Shaping a minibinder against a Caldicellulosiruptor UPF0122 protein

The target is the UPF0122 protein ENL71_09885 from Caldicellulosiruptor, or possibly one domain of it.

Target sequence: MQQENKVYLSLLYDFYKDFLTERQKKIIELYVNEDLTLGEISKELGISRQGVFDAFRKAEMVLKKYEAKLKLADRYYKNIGLIDEVLQKLRRIYDRYKDEEIMSIINSIQEWQDNV

Its site is mostly helical, and a 94-residue minibinder meets it with binder helices 1 and 4.

Starting binder: SLSKSDKRRVFFAIQLITRVIQELGGGGKEAKKYFDKFIAVYKTDDKKALEIAEEFFQNVEDNKGKFKGDKAKSLVDLLLKATELLILIYKKAN

In silico complex, binder last:
């Protein structure tokens, strides 16, 4: 649950980081990429615990504000879900018929998915 | 050049801008002409992509007064915000 919130926050950050200040970016990066607590971030940056908390909350607000309007993260999740469903169907067809053209298609979709 | 993360952000921003232009209907005809220029180059020429995104933003901004009603005004605001994201991404790449 807390780890799921970090994954979602990381995705919002990936889409909207350009709308954050440099201080906000650093705090979010330490939180999502380095798994530091806000207390550890306070020590790392030499900023009070309250200062880190306030900047973190403001960064969250900015990220959520842009997602509410642009919904780029939501569309990303929906696209991944659709592609996973298509891959599952193709794998079942391959298992049934062993057609190597089907496997080639599966591999092409997976390579594209790994690069998006 | 654009990182893998940047390319993902551009891809989804393009989808949003395209959908918003479609929802504007006839009012989005000029916006579509400008944005098609961006689509033609964004994968191959980052500097030209930035120039066109800036021109597109300016064109939409200059013409926003032509859009009447709350829905059209909201769509134009959304268009400007999504395009601002593209500009910011490409400025760092250039």
């Amino acid at each position: 649950m807390q780890q799921e919130n970090k994954v979602y926050l990381s995705l919002l950050y990936d889409f909207y980081k350009d709308f954050l200040t440099e201080r906000q970016k650093k705090i979010i990066e330490l939180y999502v990429n380095e798994d530091l607590t806000l207390g550890e971030i306070s020590k790392e940056l030499g900023i009070s615990r309250q200062g880190v908390f306030d900047a973190f909350r403001k960064a969250e607000m900015v990220l959520k504000k842009y997602e509410a309007k642009l919904k780029l993260a939501d569309r990303y999740y929906k696209n991944i879900g659709l592609i996973d469903e298509v891959l599952q169907k193709l794998r079942r067809i391959y298992d049934r018929y062993k057609d190597e053209e089907i496997m080639s298609i599966i591999n092409s979709i997976q390579e594209w998915q790994d690069n998006v | 050049s654009l990182s893998k993360s940047d390319k993902r952000r551009v891809f989804f921003a393009i989808q949003l801008i395209t959908r918003v232009i479609q929802e504007l209907g006839g009012g989005g005809k000029e916006a579509k002409k400008y944005f098609d220029k961006f689509i033609a180059v964004y994968k191959t020429d980052d500097k030209k992509a930035l120039e066109i995104a800036e021109e597109f933003f300016q064109n939409v901004e200059d013409n926003k007064g032509k859009f009447k009603g709350d829905k059209a005004k909201s769509l134009v605001d959304l268009l400007l915000k999504a395009t601002e994201l593209l500009i910011l991404i490409y400025k760092k790449a250039n």

The target site mixes nonpolar and aromatic residues (F15, F19, L70, L72, Y76) with acidic D14 and D18 and basic K69 and R75. All structures and binding effects here are calculated, and only experiments could confirm them. Each mutant is made from and compared with the baseline, the best design so far. Substitutions are always in the binder.

What does L85I do in helix 4, where the leucine rests against target F19?

Prediction: A loss, with no reliable model of the complex. Isoleucine is just as nonpolar but branches nearer the backbone, so shape probably matters here.

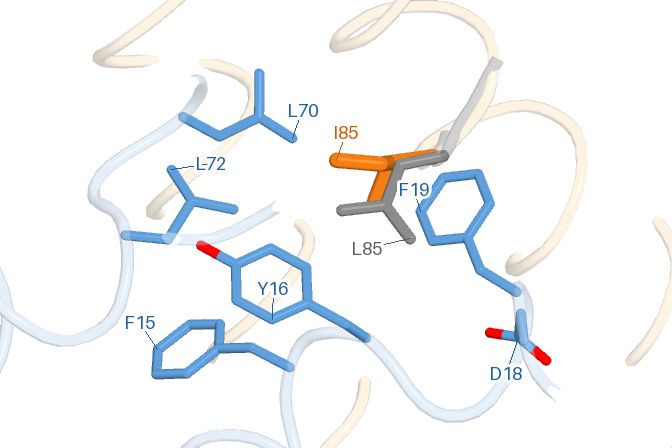
L85I overlaid on the baseline pose near target F19, with the old side chain gray, the new one orange and target residues blue. The close-ups each come from a single predicted structure, whose polar contacts are dashed; the discussion ignores those that don't recur across predictions.

What happens when F12D, L88N and K92F come together? Binder F12, in helix 1, contacts target F15, R75, Y76 and N79. In helix 4, L88 touches target D18 and F19, while K92 forms a salt bridge with D18 and lies near target K25.

Prediction: The combination is damaging, and the binder's placement becomes uncertain. Lost nonpolar packing and the lost charge pair could both contribute.

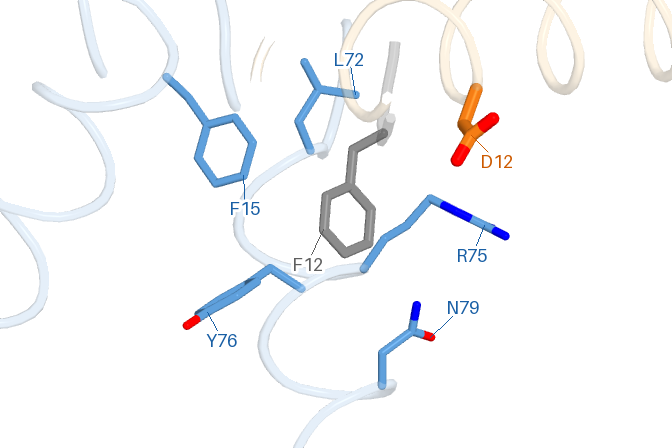
F12D overlaid on the baseline pose, near target F15, R75 and Y76.

How does F12L fare alone, replacing the ring that lies among target F15, R75, Y76 and N79?

Prediction: It brings a loss, and no dependable binding arrangement emerges. Leucine may be too small to stand in for a broad aromatic face.

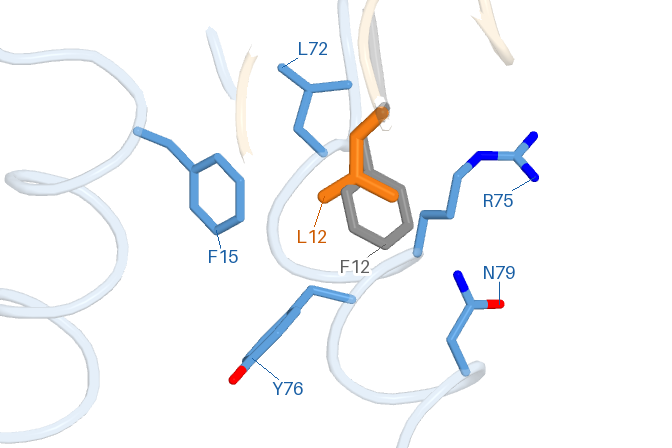
F12L among target F15, R75, Y76 and N79.

What about L88K, where the leucine lies against target D18 and F19?

Prediction: This is damaging and leaves the contacts unresolved. Lysine could in principle pair with D18, but nonpolar cover for F19 may matter more.

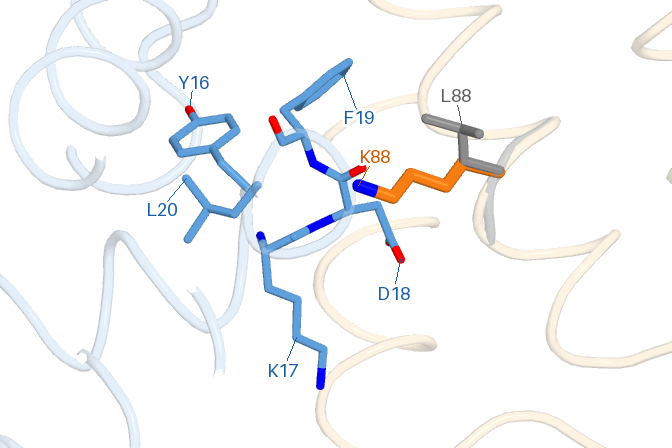
L88K overlaid on the baseline pose, near target D18 and F19.

What follows from R19D in helix 1, where the arginine sits close to target R75?

Prediction: A large gain, and this mutant becomes the baseline. Binder D19 forms a salt bridge with R75, which also gains a hydrogen bond from binder Q15 and packing from binder L16. Turning repulsion into attraction is the likely cause.

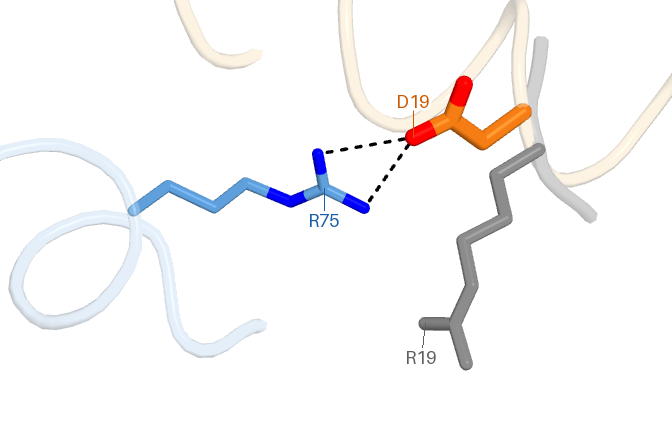
R19D beside target R75.

How does L16R fare, given that this helix 1 leucine touches target L70, L72 and R75?

Prediction: It is severely damaging, with no trustworthy model of the complex. Arginine would bring positive charge beside two leucines and another arginine, probably a poor fit on both counts.

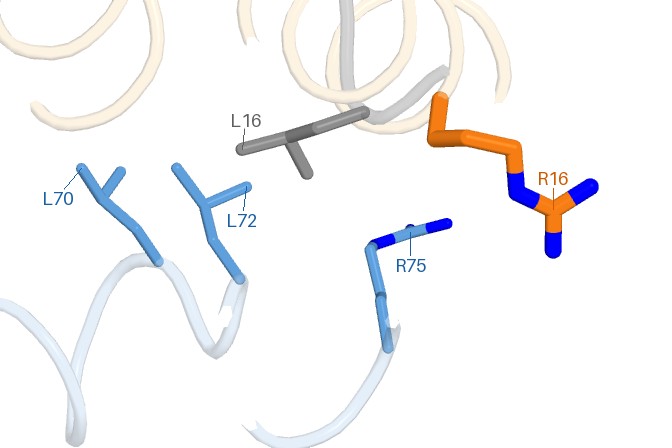
L16R overlaid on the baseline pose, near target L70, L72 and R75.

What do S5K, E84V and L85F do together? Binder S5, in helix 1, hydrogen-bonds to target D14, while E84 and L85, in helix 4, both touch target F19.

Prediction: The net effect is a loss. K5 forms a salt bridge with D14, but binder R8 loses its own, and binder D77 loses one with target K69. V84 makes no lasting contact, while F85 reaches target Y16, F19, L70 and L72. The new contacts may not repay those displaced, though no single substitution can be blamed.

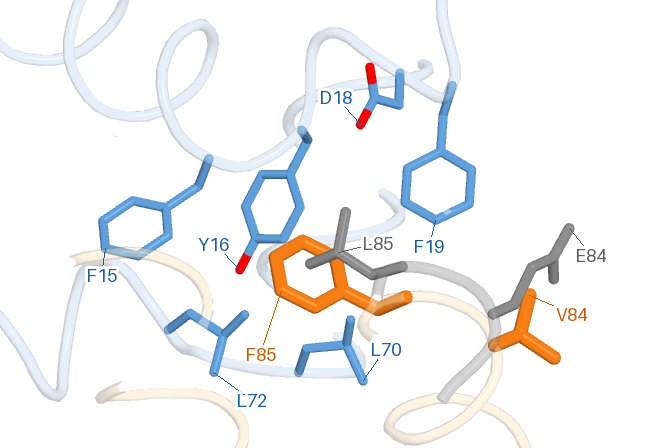
L85F and E84V near target Y16, F19, L70 and L72.

What does L16F do in place of the leucine touching target L70, L72 and R75?

Prediction: The substitution is damaging. The ring keeps L70 and L72 but loses R75. Binder Q15, D77 and L78 also lose interactions with target R75, K69 and L70, respectively, suggesting that extra bulk disturbs both helices.

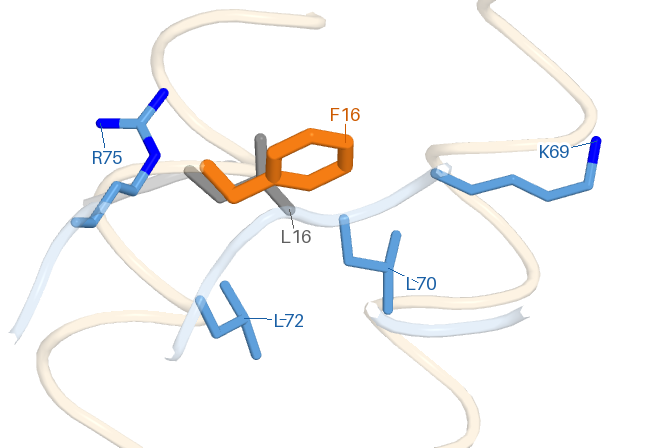
L16F near target L70, L72 and R75.

And L16W, at the same contact with target L70, L72 and R75?

Prediction: A large loss, and the binder cannot be placed with confidence. Together with the arginine and phenylalanine mutants, this suggests limited room at position 16.

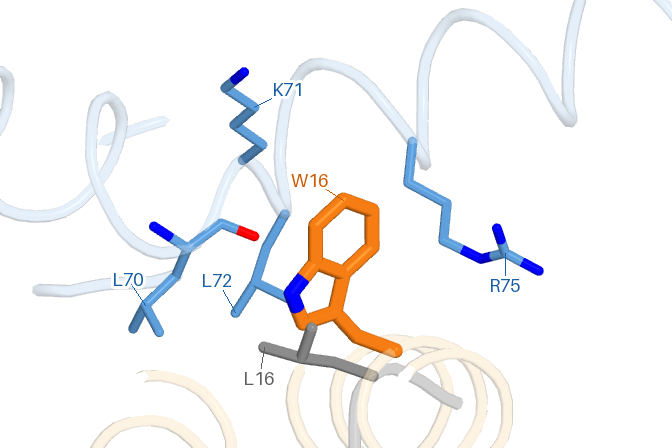
L16W beside target L70, L72 and R75.

What comes of L78Q in helix 4, where the leucine meets target K69 and L70?

Prediction: It is advantageous and joins R19D in the baseline. Glutamine keeps both contacts, and binder S74 gains a hydrogen bond to K69. A polar side chain may better suit the surroundings of that lysine.

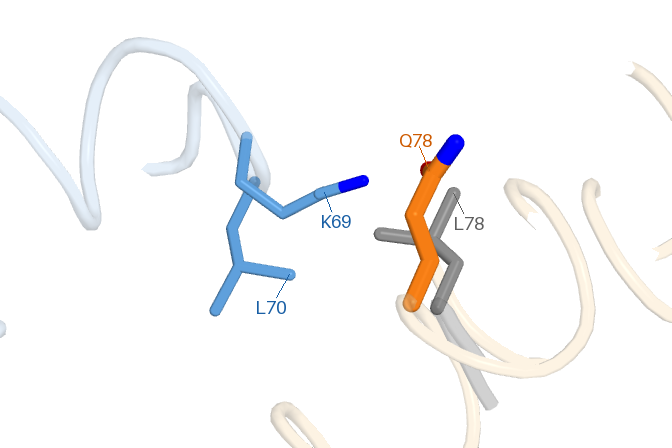
L78Q beside target K69 and L70.

What does F12Y change, adding a hydroxyl to the ring that now touches target F15, R75, Y76, N79 and V116?

Prediction: It is tolerated, with no clear gain, so F12 stays. Tyrosine hydrogen-bonds to N79 and keeps the packing except with V116. The shared ring probably does most of the work.

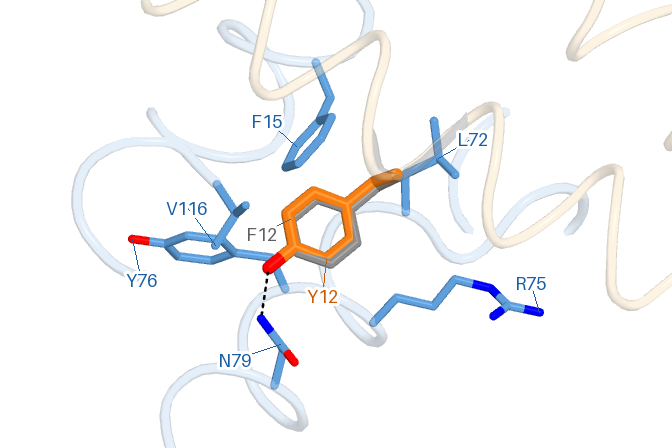
F12Y among target F15, Y76, N79 and V116.

How does K81Q fare in helix 4, where the lysine lies along target Y66 and L70?

Prediction: Essentially neutral, and the baseline stands. Q81 keeps both contacts and adds target K69, while binder S74 and Q78 lose theirs with K69. These changes may cancel.

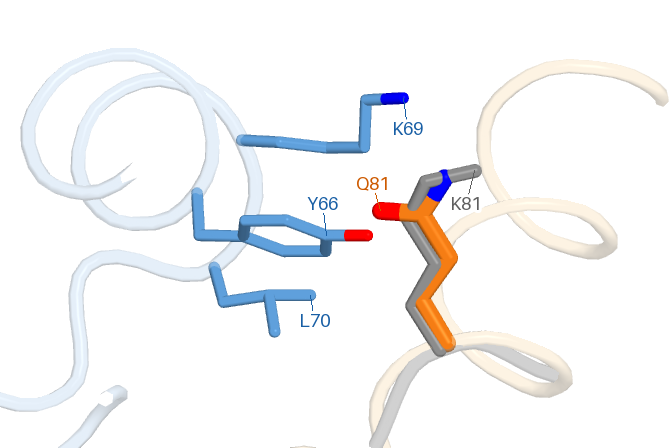
K81Q near target Y66, K69 and L70.

What about A82L, where the helix 4 alanine only grazes target L70?

Prediction: A loss results. Leucine reaches target L70 and L72, but binder L16 loses L70 and binder R9 loses target D14. The larger side chain seems to crowd its neighbours.

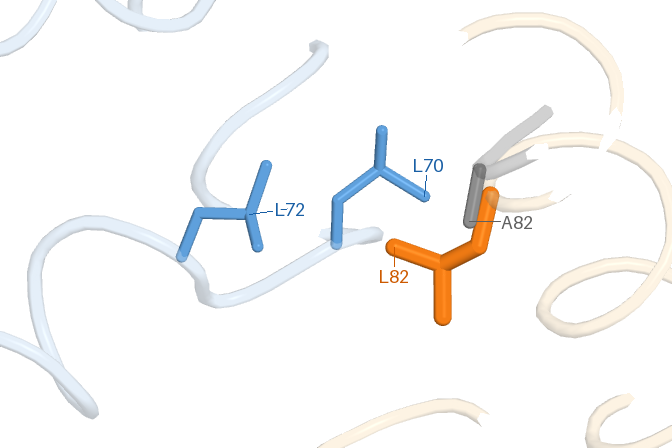
A82L beside target L70 and L72.

What happens with A13W, A82V and L85F? Binder A13, in helix 1, just brushes target L72, A82 scarcely reaches target L70, and L85 rests on target F19.

Prediction: The set is severely damaging and yields no reliable complex. Three enlargements may overfill the interface, but their effects cannot be separated.

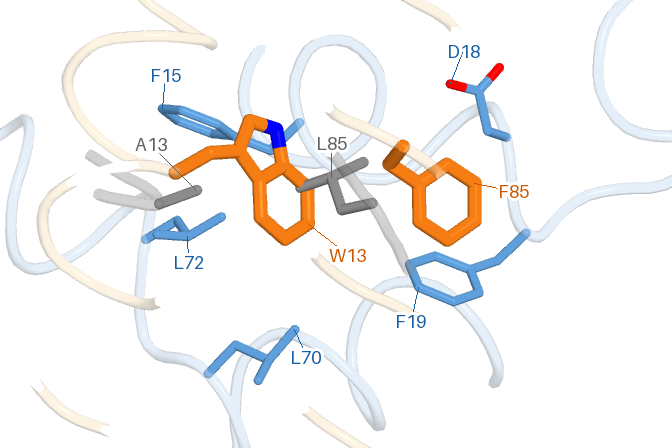
L85F and A13W near target F15, F19, L70 and L72.

How do S5R, F12L and Q78D combine? Binder S5 now only skims target D14, F12 sits in the patch around target F15 and Y76, and Q78 touches target K69 and L70.

Prediction: A large loss. R5 pairs with D14, although near positive target K17, and D78 pairs with K69 but leaves L70. L12 falls short of target N79 and V116. F12L alone gives a predicted loss in the starting binder, so the missing ring plausibly contributes despite the new salt bridges.

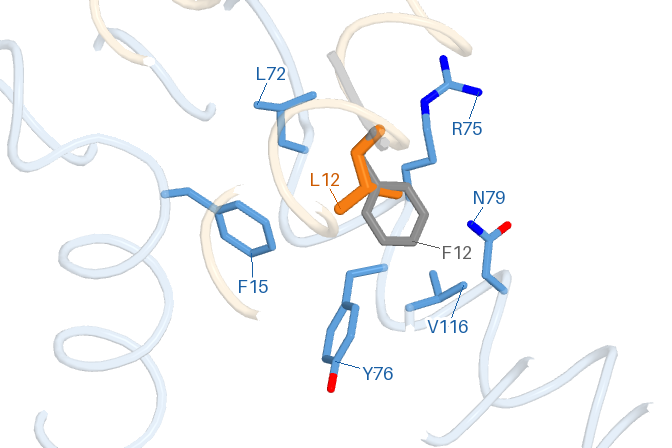
F12L among target F15, Y76, N79 and V116.

What do R9K, L16A and Q78I do together? Binder R9, in helix 1, touches target D14 and F15, hydrogen-bonds to their backbones and pairs with target D18, close to target K17. Binder L16 meets target L70, L72 and R75, and Q78 meets target K69 and L70.

Prediction: Together they are damaging. K9 keeps the salt bridge but loses the hydrogen bond to F15, A16 hardly reaches its neighbours, and I78 loses L70. Thinner packing may be responsible, although binder F12 gains target L72.

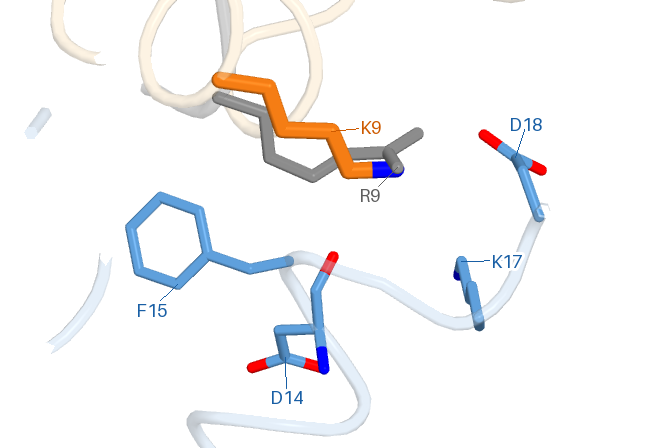
R9K near target D14, F15, K17 and D18.

What do R9V, L16A and K81I do together? Binder R9 again engages target D14, F15 and D18 near K17, L16 touches target L70, L72 and R75, and K81 touches target Y66 and L70.

Prediction: A gain, and all three enter the baseline. V9 keeps only F15 and A16 only R75, while I81 spans target F19, Y66, K69 and L70. Binder A82 settles against L70, though binder S74 and Q78 lose K69. Broader nonpolar packing and less repulsion from K17 may outweigh the lost polar bonds, but no substitution can be credited alone.

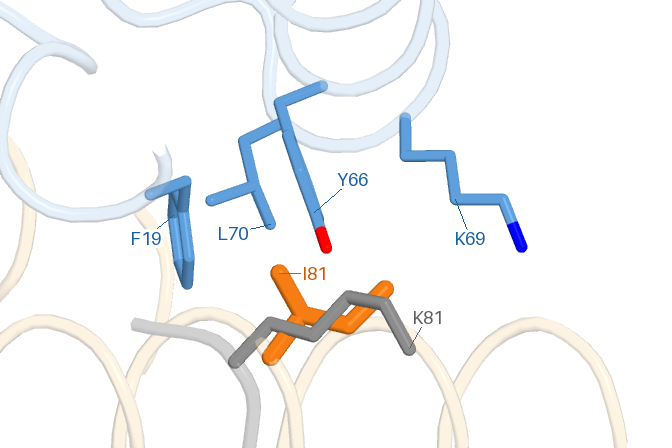
K81I among target F19, Y66, K69 and L70.

What follows from D6A in helix 1, where the aspartate now lies near the similarly charged target D18?

Prediction: It is tolerated without benefit, so D6 stays. Alanine makes no lasting target contact, and binder K92 comes near target K25. One repulsion may simply replace another.

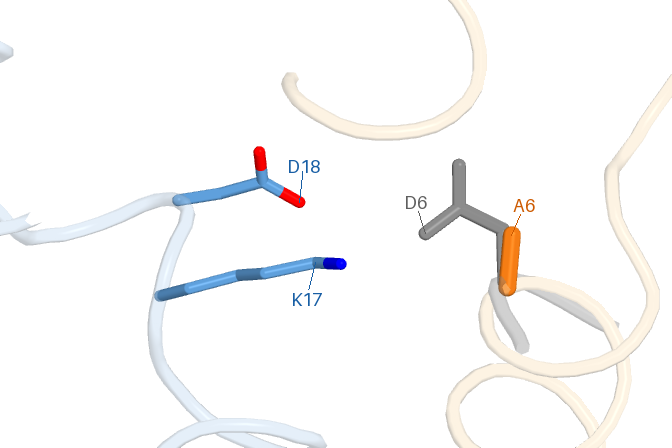
D6A near target K17 and D18.

The best design overall carries R9V, L16A, R19D, L78Q and K81I. It shows a large predicted gain over the start, with a confidently modelled interface.

Final binder: SLSKSDKRVVFFAIQAITDVIQELGGGGKEAKKYFDKFIAVYKTDDKKALEIAEEFFQNVEDNKGKFKGDKAKSLVDQLLIATELLILIYKKAN

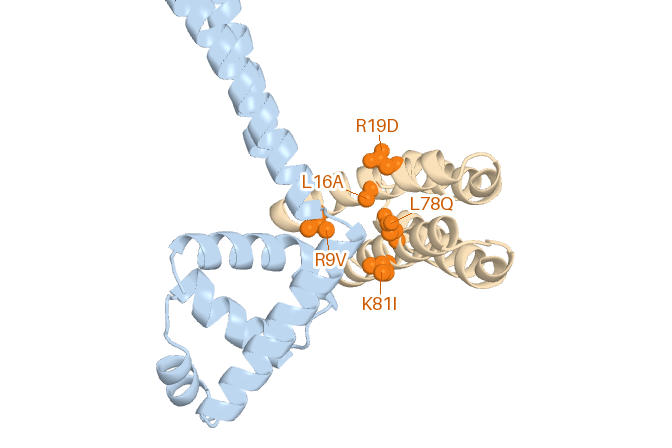
The final complex, with the target pale blue, the binder pale orange and the substituted side chains as orange spheres.

On binder helix 1, the predictions favor an acid at position 19 facing target R75, and phenylalanine or tyrosine at 12 against target F15 and Y76. Position 16 accommodates leucine, or alanine in the company of V9 and I81. On helix 4, they favor glutamine at 78, alanine at 82 and leucines at 85 and 88 over target F19. Isoleucine at 81, seen only in combination, links target F19 with the patch around L70. Modelled salt bridges from binder R8, D77 and K92 to target D14, K69 and D18, respectively, support this packing.

The predictions argue against positive charge near target R75, removing the ring at binder position 12, extra bulk at 16 or 82, isoleucine at 85 and lysine at 88. A new contact has to be weighed against those it displaces.